# Antibody variants against holo-[acyl-carrier-protein] synthase

The starting design is an antibody Fv modelled against the helices and neighbouring loops of holo-[acyl-carrier-protein] synthase from Shewanella baltica.

Target: MAIVGLGTDIVEIERIQAHVARAGDKLAKRVLTEAELAIYTGHSQPSRYLAKRFAAKEAAAKALGTGIGRGVSFQHIHIGNNEDGAPTIHFTEGALARLQQLKATVGHISIADEKSYAIATVIIESQ

Starting design: VH: QVQLVQSGAEVKKPGSSVKVSCKASGGTFTYYSIHWVRQAPGQGLEWIGRIRADYGIANYNQKFKGRATITADKSTSTAYMELSSLRSEDTAVYYCARAPLGDVLPLTYWGQGTLVTVSS VL: QIQLTQSPSSLSASVGDRVTITCSASSSIYEVYWYQQKPGKAPKAWIYYADILQSGVPSRFSGSGSGTDYTLTISSLQPEDFATYYCQQSRYYPFTFGGGTKVEIK

A model of the two together, with the target as the first chain:
Amino acid sequence: MAIVGLGTDIVEIERIQAHVARAGDKLAKRVLTEAELAIYTGHSQPSRYLAKRFAAKEAAAKALGTGIGRGVSFQHIHIGNNEDGAPTIHFTEGALARLQQLKATVGHISIADEKSYAIATVIIESQ
Amino acid sequence: QVQLVQSGAEVKKPGSSVKVSCKASGGTFTYYSIHWVRQAPGQGLEWIGRIRADYGIANYNQKFKGRATITADKSTSTAYMELSSLRSEDTAVYYCARAPLGDVLPLTYWGQGTLVTVSS
Amino acid sequence: QIQLTQSPSSLSASVGDRVTITCSASSSIYEVYWYQQKPGKAPKAWIYYADILQSGVPSRFSGSGSGTDYTLTISSLQPEDFATYYCQQSRYYPFTFGGGTKVEIK
Repeated sequence: MAIVGLGTDIVEIERIQAHVARAGDKLAKRVLTEAELAIYTGHSQPSRYLAKRFAAKEAAAKALGTGIGRGVSFQHIHIGNNEDGAPTIHFTEGALARLQQLKATVGHISIADEKSYAIATVIIESQ
Repeated sequence: QVQLVQSGAEVKKPGSSVKVSCKASGGTFTYYSIHWVRQAPGQGLEWIGRIRADYGIANYNQKFKGRATITADKSTSTAYMELSSLRSEDTAVYYCARAPLGDVLPLTYWGQGTLVTVSS
Repeated sequence: QIQLTQSPSSLSASVGDRVTITCSASSSIYEVYWYQQKPGKAPKAWIYYADILQSGVPSRFSGSGSGTDYTLTISSLQPEDFATYYCQQSRYYPFTFGGGTKVEIK
């Protein structure tokens, strides 16, 4: 097994907060999948949740080698949590096609935040 | 504060190349895409392309068919747009512009523009 | 690629008039972003997500639309509103602009 992609991204939470304050849920609807948007809507800290997913999906797109665009969209990247609360990642549509082009089968993700920042790192692994 | 400062005006002959620079300050250069947009005299805005500076991925308007090259130098926080095989219709003001959050529009920060004149 | 057609290409109106500018996409897009440009100046972001005013934009401006059809409206035209207005889309590369609508004050 080999690492075939690595991506990291950091986002200032205040910039996400400012976007939400001015445009409501428009950014969230673009970035989050339907399932993630449902969580966001009921979340006690929705801007912080969105910031983590934004960083996560940007990091994932970097690990795929495309960035967002070139057939990979935010909607193709799904961030969830396992039983222990650790973040999980999986890919659909154009992101999945890119994962398969890299001969990869699985992604790994770590997400961290501090007062002002959210950061995510994604590793793409071959069979 | 965010600021985009472009290189000065240029006069070029047909067939030559021009490379316009765009130095960014007032933020972390790798958080943003830099877009290039041009405007011929009396004409509208035309999107040329964009680059994500953190790992150098660029997307282009196919109209420029390999004549445009967009690059970024993280060490100097500077993006570049090079246009080769210049023609008189390439005479325009060339702008760099930046989105506030990754690739998310709109372009809220604009450079002052660089006039490129192509004449024989 | 997506073609954005703005109408009208130019107009003249009196101070106080209601002005409506349209932007039609050749196929469905997420939304448009509007820019105001005055002569000799870089464009300014004006309306984003089709209907959200950029900070500092007067409330006499509004935007609306979805799918293929979008509008920018000035409810009571003021002298400082003379400019050219552009729409832009971001669903598909290239991120095309409309051809622009020049607003002149009589």

Numbering runs sequentially along each chain. Heavy CDR-H3 rests on the target's hydrophobic I16, L27 and F54, while CDR-H2 meets D9, E58, K62 and the loop around I68. The light chain faces the target's basic R22, K26 and R30. All structures and outcomes are computed rather than measured, so they may be mistaken.

Each candidate is compared with the baseline, the best design so far.

## 1. Heavy V104I

Heavy V104 in CDR-H3 sits against target L27 and F54. What does a swap to isoleucine do?

Prediction: It is expected to help, and becomes the baseline. I104 keeps L27 but leaves F54. Light Y93 gains a hydrogen bond to target I68, and light Q54 loses one to R22. The larger side chain may fill this hydrophobic patch better.

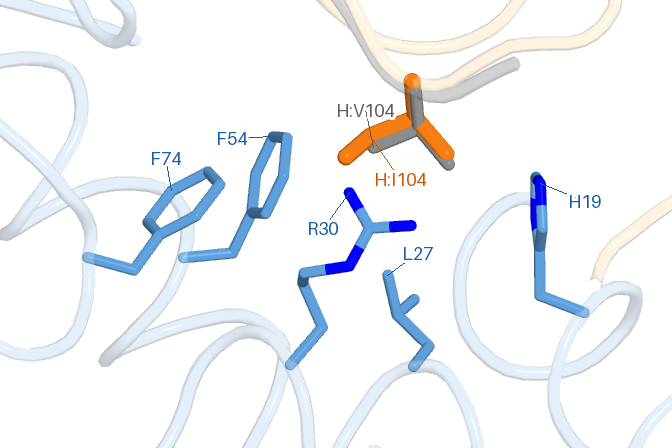
Heavy V104I, with the old side chain gray, the new one orange, and target residues including L27, F54 and F74 blue. Here and below, any dashes link polar atoms that lie close in one sampled model; only those that persist from model to model count as bonds in the text.

## 2. Heavy A53P and P100D

Heavy A53 in CDR-H2 makes no lasting contact, and the backbone of heavy P100 in CDR-H3 hydrogen-bonds to target R15. What if they become proline and aspartate?

Prediction: The pair is expected to help, and both swaps carry forward. P53 stays clear of the target, while D100 forms a salt bridge with target R22, a plausible source of the gain.

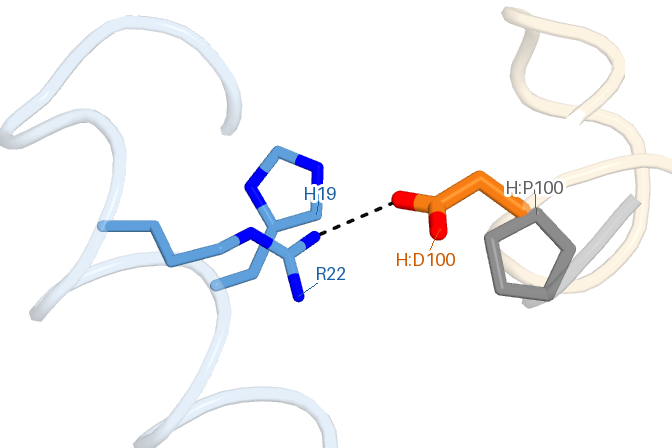
Heavy P100D with target H19 and R22.

## 3. Heavy R52K and L101E

Heavy R52 forms salt bridges with target D9 and E58, and heavy L101 leans on H19 and F54. How do lysine and glutamate compare?

Prediction: Together they are expected to hurt. K52 retains only the D9 bridge, and E101 lies against target R15 and H19, away from F54. Losing either the bridge or the hydrophobic contact could be responsible.

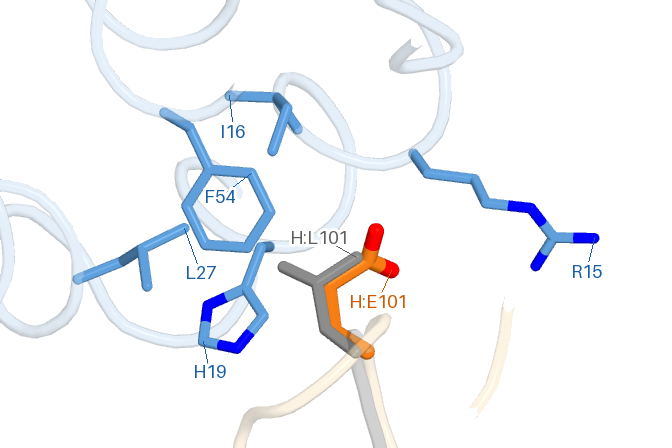
Heavy L101E with target R15, H19 and F54.

## 4. Heavy Y55E

Heavy Y55 in CDR-H2 covers target K62 and G67. What happens with glutamate here?

Prediction: Little change is expected, so tyrosine stays. E55 touches K62 without forming a salt bridge, and light Y30 gains a hydrogen bond to target S73. The ring appears dispensable.

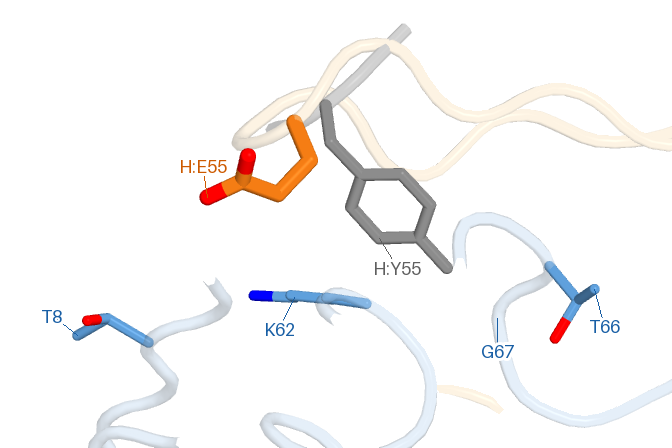
Heavy Y55E with target K62, T66 and G67.

## 5. Heavy Y31F and I104D

Heavy Y31 in CDR-H1 grazes target I10, V11, R15 and F54, while heavy I104 now contacts L27 and F74. What do phenylalanine and aspartate do?

Prediction: This candidate is expected to hurt greatly. F31 rests on I10, and D104 abandons its hydrophobic partners for a salt bridge with target R30. Placing a charge in a greasy patch is probably costly, though the missing tyrosine hydroxyl may also matter.

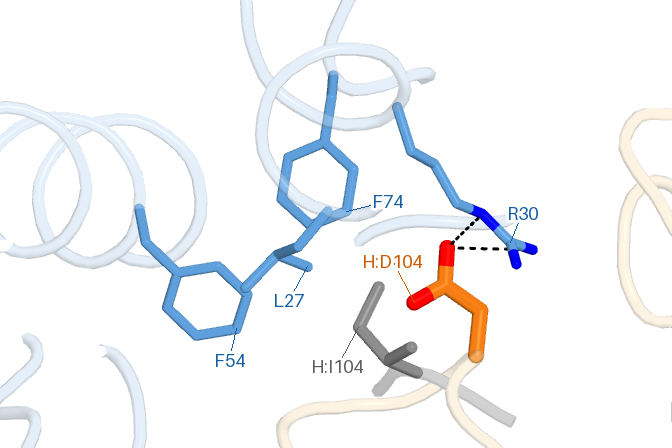
Heavy I104D with target L27, R30, F54 and F74.

## 6. Light E31D and I52E

Light E31 in CDR-L1 pairs with target R30, and light I52 in CDR-L2 lies against A23 and K26. How do aspartate and glutamate fare?

Prediction: They are expected to hurt, and the baseline stands. The shorter D31 hardly reaches R30. E52 keeps both neighbours but forms no salt bridge with K26, so it may add charge without compensation.

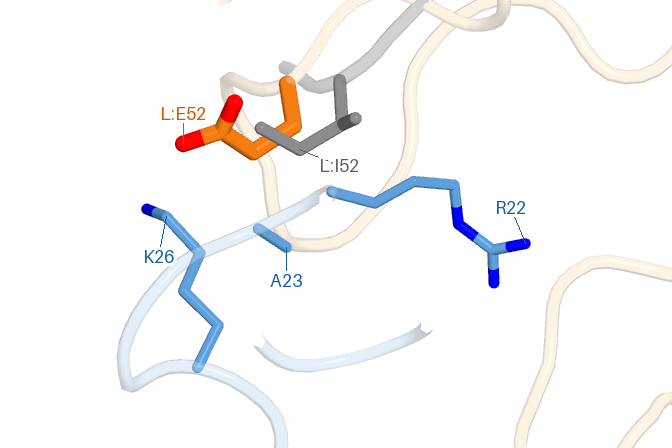
Light I52E with target R22, A23 and K26.

## 7. Heavy Y55V and light Y93R

Heavy Y55 meets target K62 and G67, and light Y93 in CDR-L3 lies along G69 and R70. What follows from valine and arginine?

Prediction: The combination is expected to hurt. V55 keeps only K62, while R93 trades its packing for a hydrogen bond to the target's I68 backbone. Since heavy position 55 tolerates glutamate, suspicion leans toward Y93R, but neither swap is tested alone.

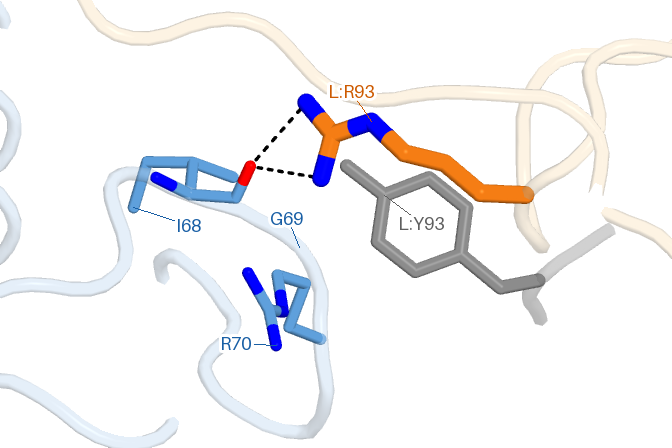
Light Y93R with target I68, G69 and R70.

## 8. Heavy Y32P

Heavy Y32 in CDR-H1 presses against target R15 and hydrogen-bonds to it. What does proline change?

Prediction: The swap is expected to be neutral and is not kept. P32 has no stable contact, and heavy R98 sits near the like-charged R15. Heavy L101 picks up target I16, which may offset the loss.

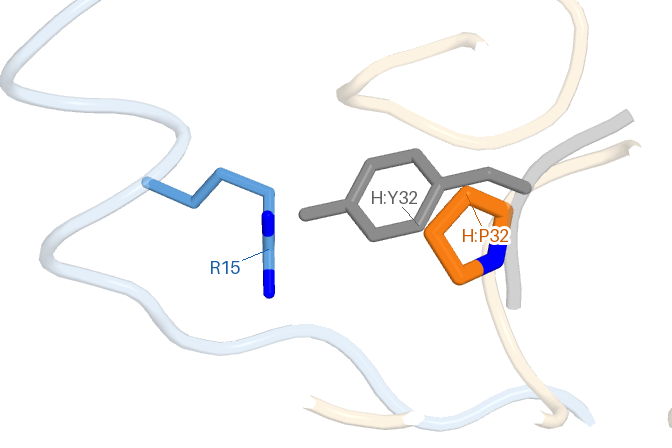
Heavy Y32P with target R15.

## 9. Heavy I104T and light S90D

Heavy I104 nestles against target L27 and F74, and light S90 in CDR-L3 hydrogen-bonds to R30. What about threonine and aspartate?

Prediction: These swaps are expected to hurt. D90 gains a salt bridge with R30, but T104 holds only F74. Reduced hydrophobic contact would fit candidate 5, although the new charge on the light chain could also carry a cost.

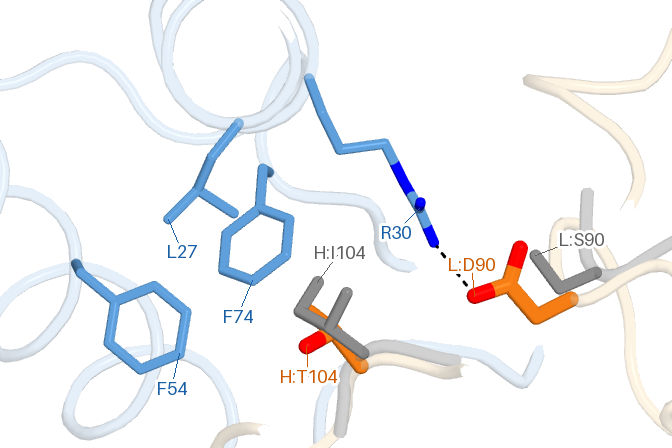
Heavy I104T and light S90D with target L27, R30, F54 and F74.

## 10. Heavy N59S

Heavy N59 in CDR-H2 rests against target R70. How does serine compare?

Prediction: No real difference is expected, and asparagine remains. The smaller S59 only brushes R70, suggesting that this contact contributes little.

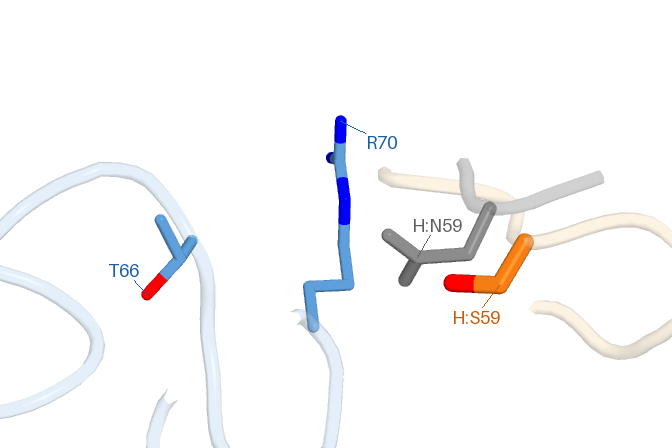
Heavy N59S with target T66 and R70.

## 11. Light S90N

Light S90 hydrogen-bonds to target R30. What if asparagine takes its place?

Prediction: This is expected to help, and N90 joins the baseline. The bond to R30 persists while the heavy chain's contacts shift: T30 meets target R15, Y31 hydrogen-bonds to D9, Y32 releases R15, and D54 loses its bridge to K62. The local contacts alone do not explain the gain.

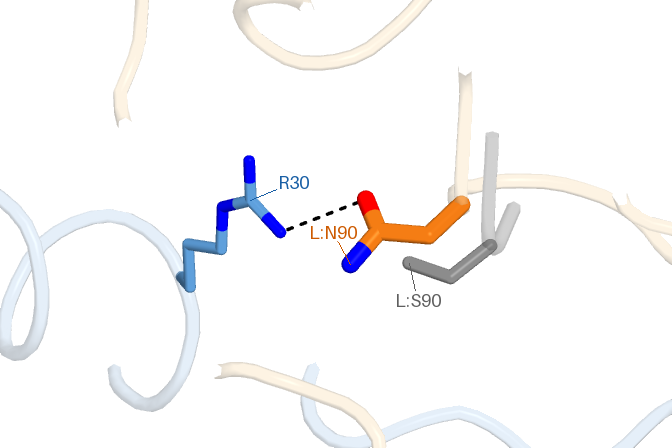
Light S90N with target R30.

## 12. Light E31D

Light E31 now has a salt bridge with target K26 and a backbone hydrogen bond to R30. What does aspartate do alone?

Prediction: It is expected to make little difference, so glutamate stays. D31 keeps the K26 bridge, which may suffice. This points to light I52E as the likelier problem in candidate 6, though the baseline differs.

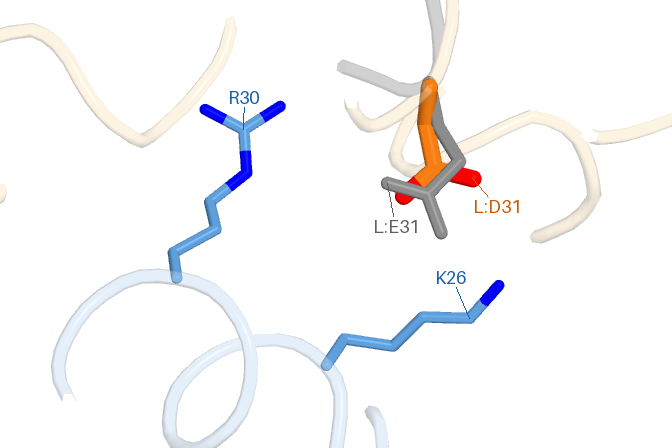
Light E31D with target K26 and R30.

## 13. Heavy P53A

Heavy P53 has no persistent target contact. What happens on returning to alanine?

Prediction: Binding is expected to stay about level, and proline is retained. Alanine makes no lasting contact either, which suggests that heavy P100D supplies the benefit in candidate 2.

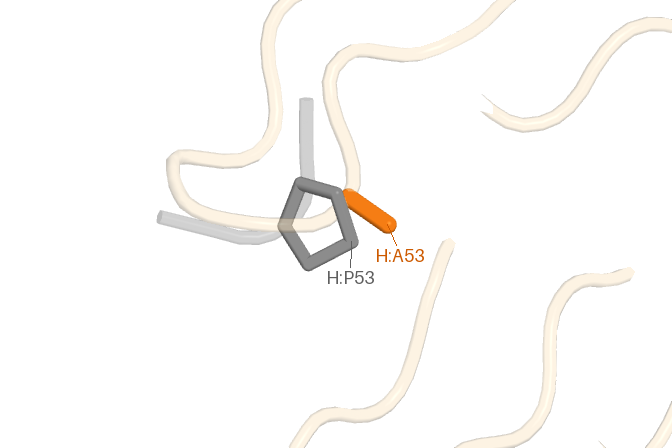
Heavy P53A, with no target residue near enough to draw.

## 14. Heavy A58L and N59Q

In CDR-H2, the backbone of heavy A58 hydrogen-bonds to target R70, while heavy N59 now skims G69 and R70. How do leucine and glutamine fare?

Prediction: The pair is expected to hurt and is dropped. Q59 settles against R70, but L58 loses the backbone bond. Heavy Y31 also loses contacts with target D9 and I10, while heavy Y32 and R52 regain R15 and D9. The added bulk may shift how the heavy chain sits.

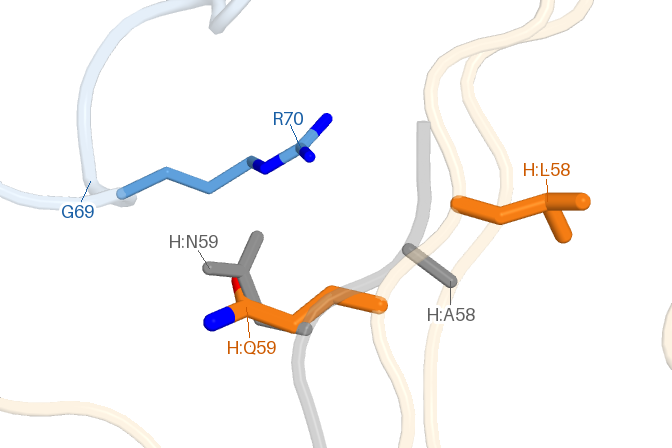
Heavy A58L and N59Q with target G69 and R70.

## The best design and what the target favors

Candidate 11 is the best overall and is predicted to bind far better than the start. It carries heavy A53P, P100D and V104I with light S90N.

Final design: VH: QVQLVQSGAEVKKPGSSVKVSCKASGGTFTYYSIHWVRQAPGQGLEWIGRIRPDYGIANYNQKFKGRATITADKSTSTAYMELSSLRSEDTAVYYCARADLGDILPLTYWGQGTLVTVSS VL: QIQLTQSPSSLSASVGDRVTITCSASSSIYEVYWYQQKPGKAPKAWIYYADILQSGVPSRFSGSGSGTDYTLTISSLQPEDFATYYCQQNRYYPFTFGGGTKVEIK

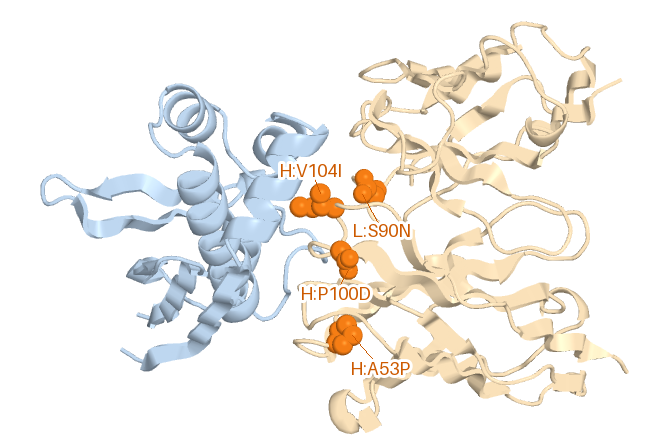
The final complex, with the target pale blue, the binder pale orange, and side chains that differ from the start as orange spheres.

The predictions favor hydrophobic side chains at heavy 101 and 104, against target L27, F54 and F74, with isoleucine preferred over valine at 104. Near the target's basic residues, they favor asparagine at light 90 and either acid at light 31. Aspartate probably suits heavy 100, although its bridge to R22 is absent from the final model. That model also has heavy Y31 against the target's D9 to V11 strand and heavy R52 paired with E58.

Heavy 32, 53, 55 and 59 each tolerate the single swap tried. The cautions are less certain because they come from paired swaps: avoid polar or charged residues in the hydrophobic patch, charged replacements for light I52 and Y93, and extra bulk at heavy 58 and 59. In these predictions, a new salt bridge does not rescue a candidate that gives up hydrophobic packing.